The starting design is an antibody Fv modeled against helices and loops of the molybdopterin synthase sulfur carrier subunit from Caldisericota.

Target: MKLKVYGLFREKSGIEEVELAGANFLEILENLIKKAPMLKSDVFDENIKLKENVYLLNGRNINLLEGIETQVKDGDTITVFPIITGG

Starting design: VH: QVQLVQSGAEVKKPGASVKVSCKASGYSSILNQDHWVRQAPGQGLEWMGRISELIDETKYAPRLQDRVTMTRDTSTSTVYMELSSLRSEDTAVYYCARLYRATPPQKHYWGQGTTVTVSS VL: DVVMTQSPLSLPVTLGQPASISCKSSQSLVDSMGDTELNWFQQRPGQSPRRLIYEASNRASGVPDRFSGSGSGTDFTLKISRVEAEDVGVYYCMQDVELPDTFGQGTRLEIK

Predicted structure:
């Protein structure tokens, strides 16, 4: 699968796009963290809870699907970026 | 379903060490945290520490941190808790627990407990 | 450490009647993500604990709907709408917002 990284996650990791393996969104995020460990605290909190960020499968937010367990297949595009909060 | 199977009961003398194992079967994820909790006879629950694979982190209860070590062996899906310099007050049932809370619904599994008796 | 105080410590209940257990924390249990990290555990005689409620009000998988949790901030309540014989045991609240994780003293529920 192709994973695209935007915003602060791109700045911190130096990754714009990467090929990652995984059968579901959870496995893709696990492999992202292995490749870019500096992002681990941005994606998961200290209690290993998924932080509120934007996670898209083919442009659709995974909250509208099966969440982190959403199935993925070859040819899918995954997009990850931080949620933008108004101050 | 996850099952946590712990090693058998131990009898130790003061000053010795004990190492309790907790083998997980079924679903496995680097997003799980494994905790150790103990319960002295007739008393409540005391958290001892946790080990997290994803962030490669181990945290211990401050009053035990000089004597406790938690490790994992991912090839066998086993976590270990070792407590050194045993005292009679360390007599307890020791539980491992596996917590998954990356997304709802959270999952929480417990081992069957391991009785450790420290007597002179 | 966060101190968790349960009341009552002993709770005799008539079968089929409601039961209520209070848990108070020495500080807020709201974490940096806005979640309330208060858990309730049940330990039946001779068994390992099991989690009943997480994040103050969410029932864990397989927990009957007669169990409910409520509360916020520092004051929390576990309720059993109709006590059954299998509910005998000790109930613990626990916080996992600040290390070390800490438990209440336990409330022993008995059928009178």
């Amino acid at each position: 699968m192709k994973l695209k990284v935007y915003g602060l996650f791109r700045e911190k990791s130096g990754i714009e796009e990467v090929e990652l393996a995984g059968a579901n969104f959870l496995e893709i995020l696990e492999n992202l963290i292995k490749k870019a460990p500096m992002l681990k605290s941005d994606v998961f909190d200290e209690n290993i809870k998924l932080k509120e960020n934007v996670y898209l499968l083919n442009g659709r937010n995974i909250n509208l699907l099966e969440g982190i367990e959403t199935q993925v297949k070859d040819g899918d595009t995954i997009t990850v970026f931080p949620i933008i909060t108004g101050g | 379903q996850v099952q946590l199977v712990q090693s058998g009961a131990e009898v130790k003398k003061p000053g010795a060490s004990v190492k309790v194992s907790c083998k997980a079967s079924g679903y496995s994820s680097i997003l799980n945290q494994d905790h150790w909790v103990r319960q002295a006879p007739g008393q409540g629950l005391e958290w001892m520490g946790r080990i997290s694979e994803l962030i490669d982190e181990t945290k211990y209860a401050p009053r035990l941190q000089d004597r406790v070590t938690m490790t994992r062996d991912t090839s066998t899906s086993t976590v270990y808790m070792e407590l050194s310099s045993l005292r009679s007050e360390d007599t307890a049932v020791y539980y491992c627990a596996r917590l998954y809370r990356a997304t709802p619904p959270q999952k929480h599994y417990w081992g069957q407990g391991t009785t450790v008796t420290v007597s002179s | 450490d966060v101190v968790m105080t349960q009341s009552p410590l002993s709770l005799p209940v008539t079968l089929g009647q409601p039961a209520s257990i209070s848990c108070k924390s020495s500080q807020s249990l709201v974490d940096s993500m806005g979640d309330t990290e208060l858990n309730w555990f049940q330990q039946r005689p001779g068994q390992s604990p099991r989690r009943l409620i997480y994040e103050a009000s969410n029932r864990a998988s397989g927990v009957p709907d007669r169990f409910s949790g409520s509360g916020s901030g520092t004051d929390f309540t576990l309720k059993i709408s109709r006590v059954e014989a299998e509910d005998v045991g000790v109930y613990y609240c626990m916080q996992d917002v600040e290390l070390p994780d800490t438990f209440g003293q336990g409330t022993r529920l008995e059928i009178k």

Numbering is sequential along each chain; binder residues carry VH or VL, and unprefixed residues are the target's. In CDR-H1, VH Ser29 and VH Ile30 meet Glu30, while VH Leu31 rests against hydrophobic Leu26, Phe44 and Ile48. CDR-H2 also covers Phe44 and Ile48, and CDR-H3 reaches Asn47 through Lys49, plus Ile68. VL Asp35, VL Glu37 and VL Glu55 form salt bridges with Lys49. All structures and binding outcomes here are computed predictions, not measurements.

VH Gln33Asn shortens a CDR-H1 side chain that grazes Ile48. The predicted effect on binding is about neutral. Asparagine contacts Ile48 and hydrogen-bonds to the Glu46 backbone without evident benefit, so the starting design remains the current lead.

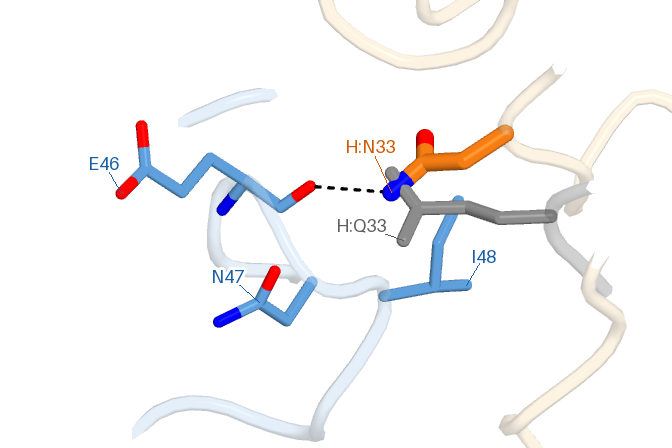
VH Gln33Asn beside Glu46, Asn47 and Ile48, with the old side chain gray, the new one orange and target residues blue. Throughout, dashed lines are the polar contacts of just the one model drawn; the text goes by what most predictions agree on, which may be fewer bonds.

VH Ile55Phe enlarges a CDR-H2 residue that touches only Ile48. It makes the modeled binder stickier and is carried forward. The ring keeps Ile48 and adds Lys40, Ser41, Phe44, Asp45 and Glu46, probably helping by covering surface that isoleucine cannot reach.

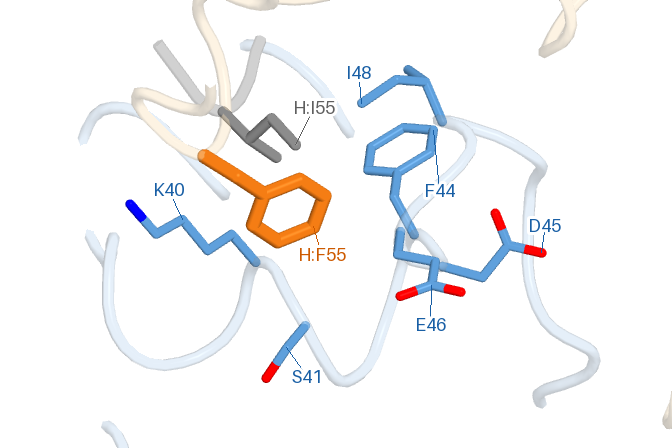
VH Ile55Phe among Lys40, Ser41, Phe44, Asp45, Glu46 and Ile48.

VH Ser29Arg + VH Gln106Glu replaces a serine hydrogen-bonded to Glu30 and a CDR-H3 glutamine that skims Lys49. Predicted complex formation hardly changes, and neither is kept. Arginine forms a salt bridge with Glu30, perhaps just trading one polar contact for another, while the glutamate stays marginal.

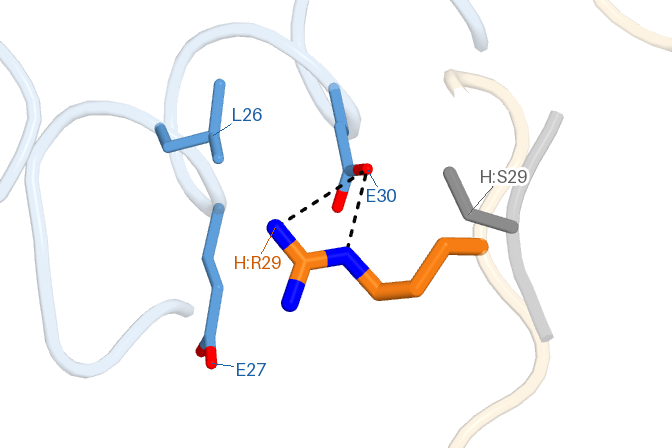
VH Ser29Arg near Leu26, Glu27 and Glu30.

VH Arg101Leu changes a CDR-H3 residue lying against Asn47 and Lys49. The mutation is predicted to harm binding and is dropped. Leucine only brushes Asn47 and Ile48, suggesting that this loop suits arginine's reach and polar tip.

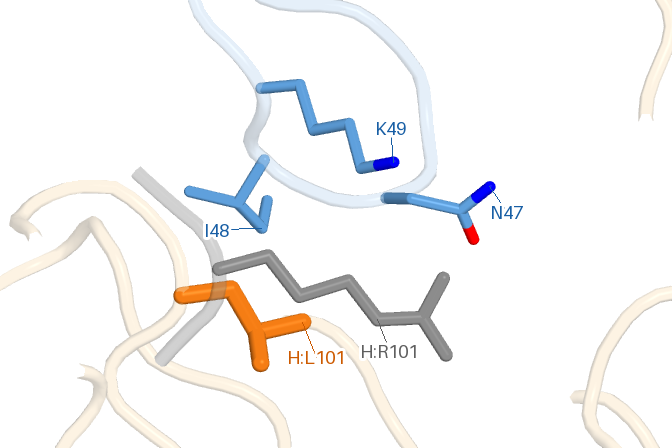
VH Arg101Leu beside Asn47, Ile48 and Lys49.

VH Gln33Leu + VL Met33Asp alters a glutamine loosely touching Glu46 through Ile48 and a CDR-L1 methionine grazing Asp45. Computed binding afterward is about the same, so the current lead stands. Leucine settles against Asn47 and Ile48, while aspartate puts negative charge near Asp45. The effects may cancel, or both may be small.

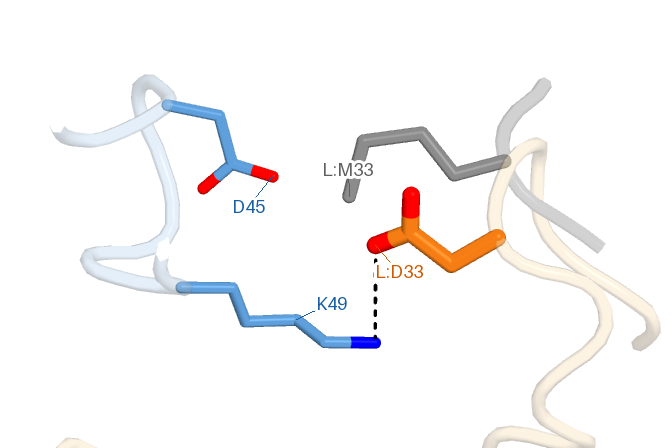
VL Met33Asp near Asp45 and Lys49.

VH Tyr27Lys + VH Thr103Arg + VH Pro104Lys adds positive charge to CDR-H1 and CDR-H3. The tyrosine has no stable partner, the threonine skims Leu26 and Glu69, and the proline skims Ile68 and Glu69. Versus the current lead, the variant is predicted to bind better, and it takes over. VH Lys27 pairs with Glu27, VH Arg103 contacts Leu26 and forms a salt bridge with Glu69, and VH Lys104 meets Ile68 and makes a backbone hydrogen bond to Glu69. Charge complementarity plausibly helps, though no mutation is isolated here.

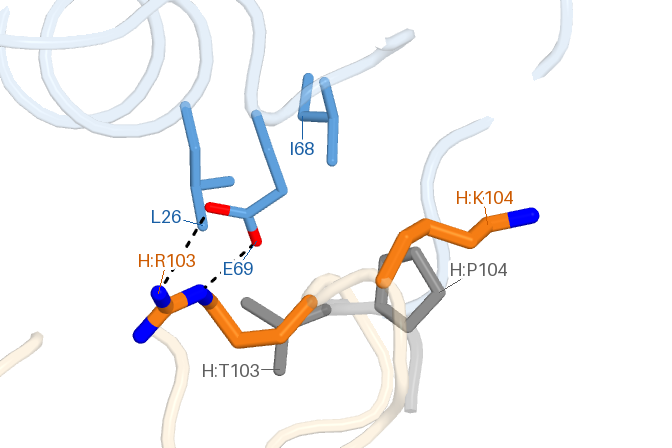
VH Thr103Arg + VH Pro104Lys beside Leu26, Ile68 and Glu69.

VH Asn32Val + VH Leu54Asp changes an asparagine at the edge of Ile48 and a CDR-H2 leucine nestled against Lys40, Phe44 and Ile48. The predicted effect is negative, and both are discarded. Valine stays peripheral; aspartate keeps a backbone hydrogen bond to Lys40 but loses the leucine's packing. Placing charge at a hydrophobic patch is the likelier cause, though untested alone.

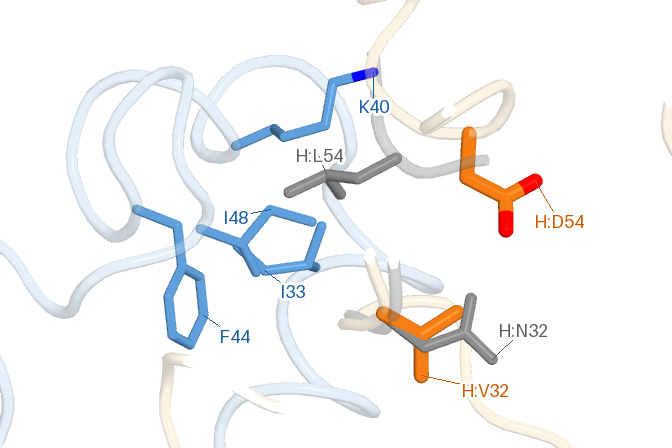
VH Asn32Val + VH Leu54Asp with target Ile33, Lys40, Phe44 and Ile48.

VH Ser29Lys + VH Asn32Ile replaces the serine bonded to Glu30 and the asparagine bordering Ile48. The modeled binder is about as sticky as before, and neither is retained. Lysine scarcely reaches Glu30, isoleucine finds no lasting partner, and the Glu27 salt bridge disappears. Added packing elsewhere may compensate.

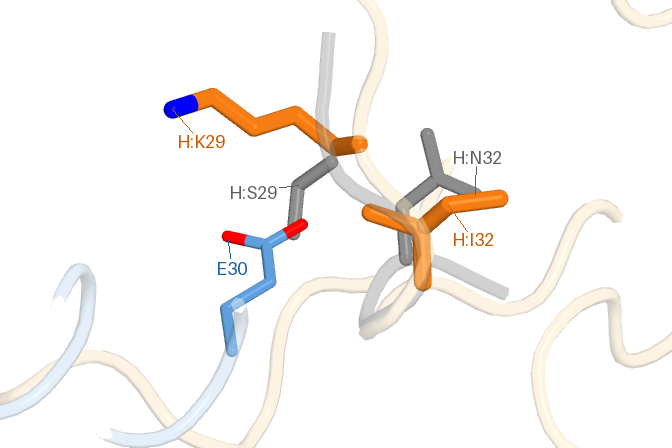
VH Ser29Lys + VH Asn32Ile with Glu30.

VH Gln33Leu + VH Lys104Arg changes the glutamine grazing Glu46 and Ile48 and the lysine contacting Ile68 and Glu69. The computed consequence for complex formation is a gain, and both join the current lead. Leucine fits against Asn47 and Ile48, while arginine keeps only the backbone bond to Glu69. Elsewhere, VH Arg50 bonds to the Glu46 backbone and VL Glu55 loses its salt bridge. The leucine's packing may explain the gain, but the contributions are not separated.

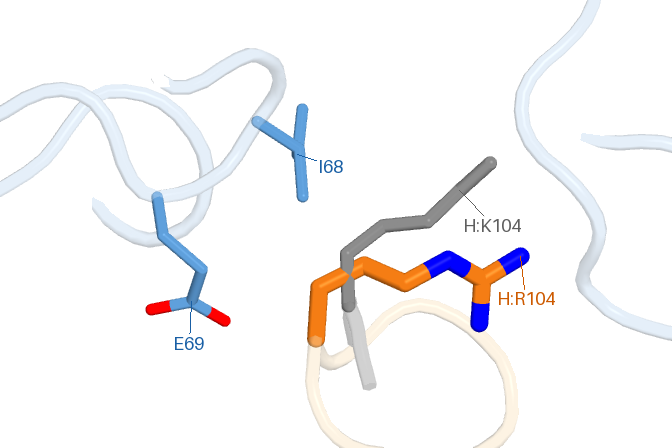
VH Lys104Arg beside Ile68 and Glu69.

VH Arg103Thr restores threonine where arginine engages Leu26 and Glu69. For predicted binding this is harmful, so arginine stays. Threonine touches Glu69 but cannot form the salt bridge, which supports a role for that charge pair in the earlier triple mutation.

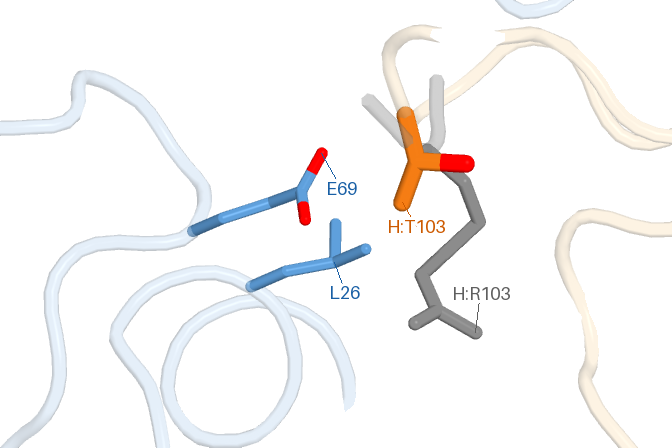
VH Arg103Thr with Leu26 and Glu69.

VH Lys27Tyr restores tyrosine in place of the lysine paired with Glu27. Predicted binding afterward is stronger, and the variant becomes the current lead. Tyrosine has no persistent target contact, so the contacts do not explain this result. An effect on CDR-H1 shape is one possibility.

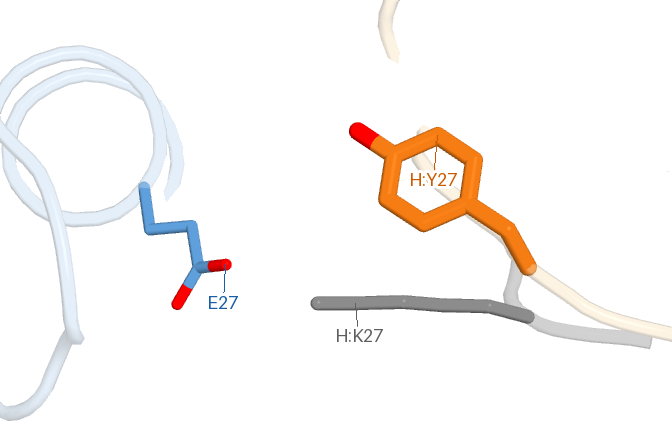
VH Lys27Tyr with target Glu27.

VH Arg101Asp reverses the charge of a residue that lies along Asn47 and Lys49 and now hydrogen-bonds to the Asn47 backbone. Versus the current lead, it is predicted to bind far worse and is rejected. Aspartate merely grazes Ile48, and VH Arg103 and VH Arg104 lose their bonds to Glu69, suggesting a disturbance that spreads along CDR-H3.

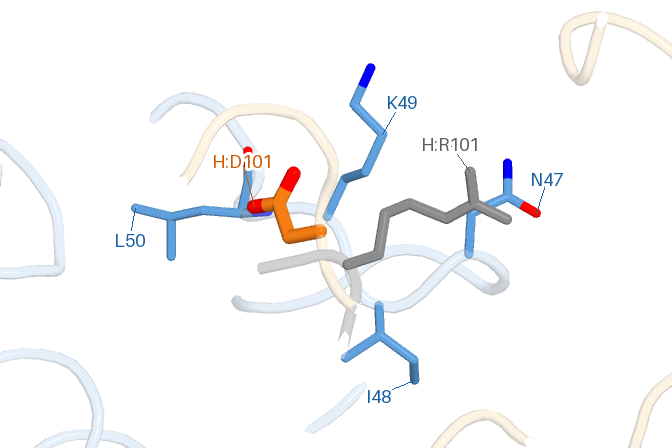
VH Arg101Asp beside Asn47, Ile48, Lys49 and Leu50.

VH Phe55His + VH Arg103Thr + VL Met33Asp replaces the ring reaching from Lys40 to Ile48, the arginine paired with Glu69, and a methionine now touching Asp45, Lys49 and Lys51. The computed effect on binding is negative, and none is kept. Histidine trades Lys40 and Ile48 contacts for hydrogen bonds to the target backbone, threonine loses Glu69, and aspartate pairs with Lys49 but sits near Asp45. The threonine mutation, already unfavorable alone, could account for the result.

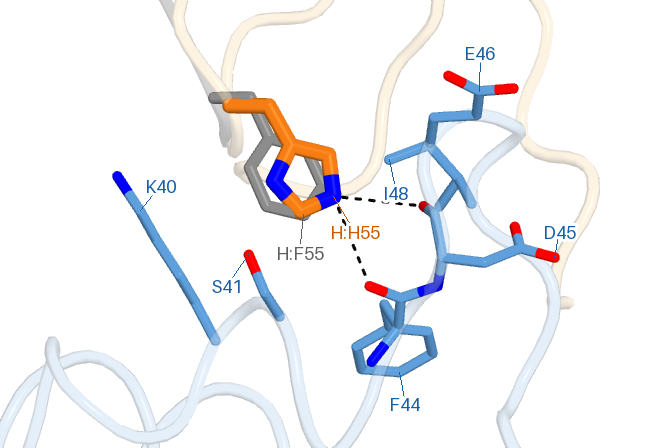
VH Phe55His among Lys40, Ser41, Phe44, Asp45, Glu46 and Ile48.

VH Leu31Gln + VH Arg101Gln + VL Asp31Gly changes the leucine against Leu26, Glu30, Phe44 and Ile48, the arginine along Asn47 and Lys49, and a CDR-L1 aspartate paired with Lys49. The modeled binder is far less sticky, and the variant is set aside. The glutamines lose Leu26 and Asn47 respectively, and glycine forfeits the salt bridge. Each loss may contribute.

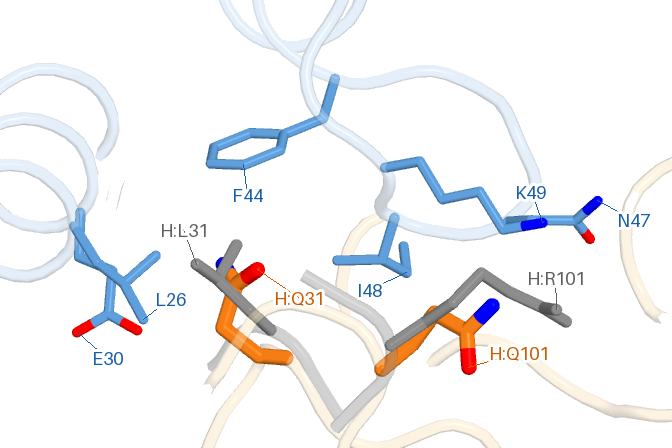
VH Leu31Gln + VH Arg101Gln with Leu26, Glu30, Phe44, Asn47, Ile48 and Lys49.

VH Leu33Asn puts an amide where leucine meets Asn47 and Ile48. The predicted consequence for complex formation is a loss, so leucine stays. Asparagine makes only glancing contact with Glu46 through Ile48. Since asparagine and glutamine perform alike in the starting design, nonpolar packing appears preferable to either amide.

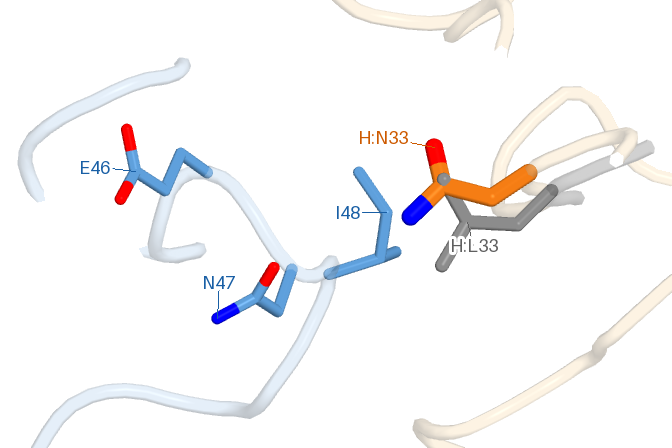
VH Leu33Asn beside Glu46, Asn47 and Ile48.

VH Leu31Asn alters only the leucine seated against Leu26, Glu30, Phe44 and Ile48. It is predicted to be very harmful to binding and is dropped. Asparagine retains Phe44 and Ile48 and hydrogen-bonds to Glu30 but, like glutamine, loses Leu26. The new bond apparently cannot replace hydrophobic burial.

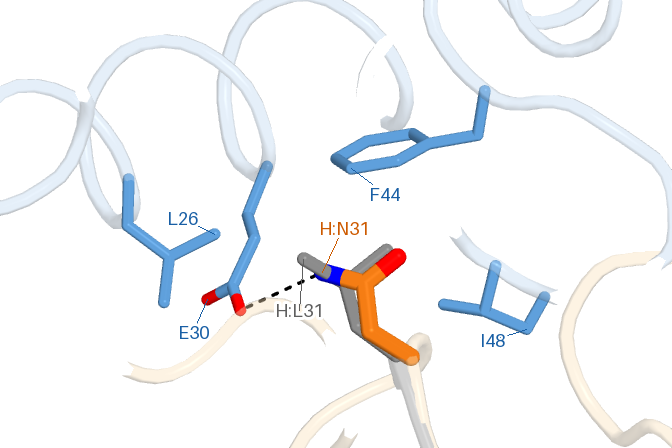
VH Leu31Asn among Leu26, Glu30, Phe44 and Ile48.

VH Arg103Thr + VL Met33Asn replaces the arginine at Leu26 and Glu69 and the methionine at Asp45, Lys49 and Lys51. Computed binding afterward is weaker, and the current lead stands. Threonine keeps only Leu26, and asparagine skims Asp45 and Lys49. The missing Glu69 salt bridge is again a plausible cause.

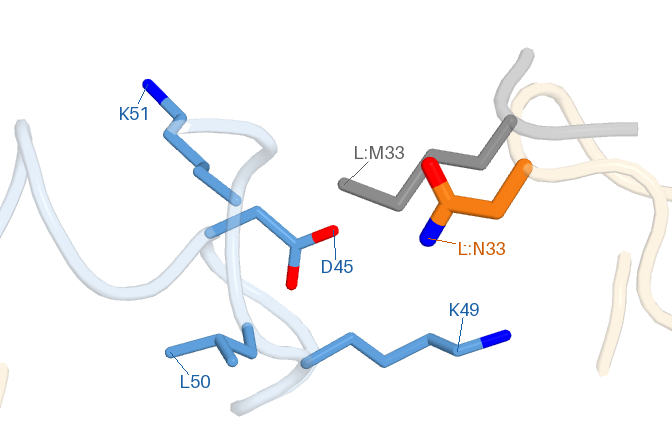
VL Met33Asn near Asp45, Lys49, Leu50 and Lys51.

VL Met33Glu makes the residue touching Asp45, Lys49 and Lys51 acidic. Versus the current lead, it is predicted to bind about equally well and is not adopted. Glutamate gives up the packing and sits near like-charged Asp45, suggesting that the methionine's contacts contribute little.

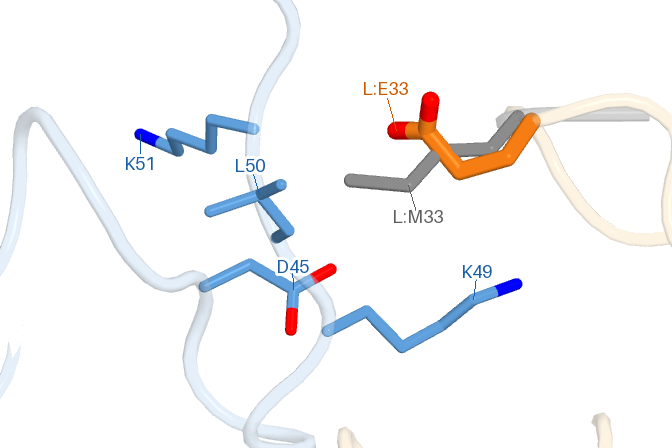
VL Met33Glu near Asp45, Lys49, Leu50 and Lys51.

The best design overall carries VH Gln33Leu + VH Ile55Phe + VH Thr103Arg + VH Pro104Arg, with VH Tyr27 restored and VL unchanged. It is predicted to bind far better than the start, with a confidently modeled interface.

Final design: VH: QVQLVQSGAEVKKPGASVKVSCKASGYSSILNLDHWVRQAPGQGLEWMGRISELFDETKYAPRLQDRVTMTRDTSTSTVYMELSSLRSEDTAVYYCARLYRARRPQKHYWGQGTTVTVSS VL: DVVMTQSPLSLPVTLGQPASISCKSSQSLVDSMGDTELNWFQQRPGQSPRRLIYEASNRASGVPDRFSGSGSGTDFTLKISRVEAEDVGVYYCMQDVELPDTFGQGTRLEIK

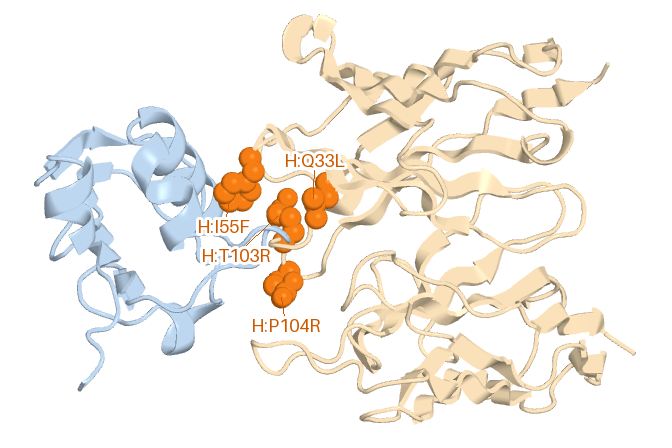
The final complex, with the target pale blue, the binder pale orange and side chains that differ from the start as orange spheres.

The predictions favor hydrophobic cover over the target's Leu26, Phe44 and Ile48 and the adjoining surface. Single mutations support VH Leu31, VH Leu33 and the broad ring of VH Phe55, while the case for VH Leu54 rests on a paired change. Around this patch, they favor long, positive side chains: VH Arg101 along Asn47 and Lys49, and VH Arg103 paired with Glu69. VH Arg104 adds a backbone bond to Glu69, and VL Asp31, VL Asp35 and VL Glu37 surround Lys49, though their individual worth is untested.

The predictions argue against polar or charged residues on the hydrophobic patch, especially at VH 31, and against shortening VH Arg101 or VH Arg103, with aspartate at VH 101 particularly costly. VH 29 and VL 33 appear tolerant. An extra salt bridge is not automatically favored: the variant with one at VH 29 gains nothing, and at VH 27 tyrosine is preferred to a lysine that makes one.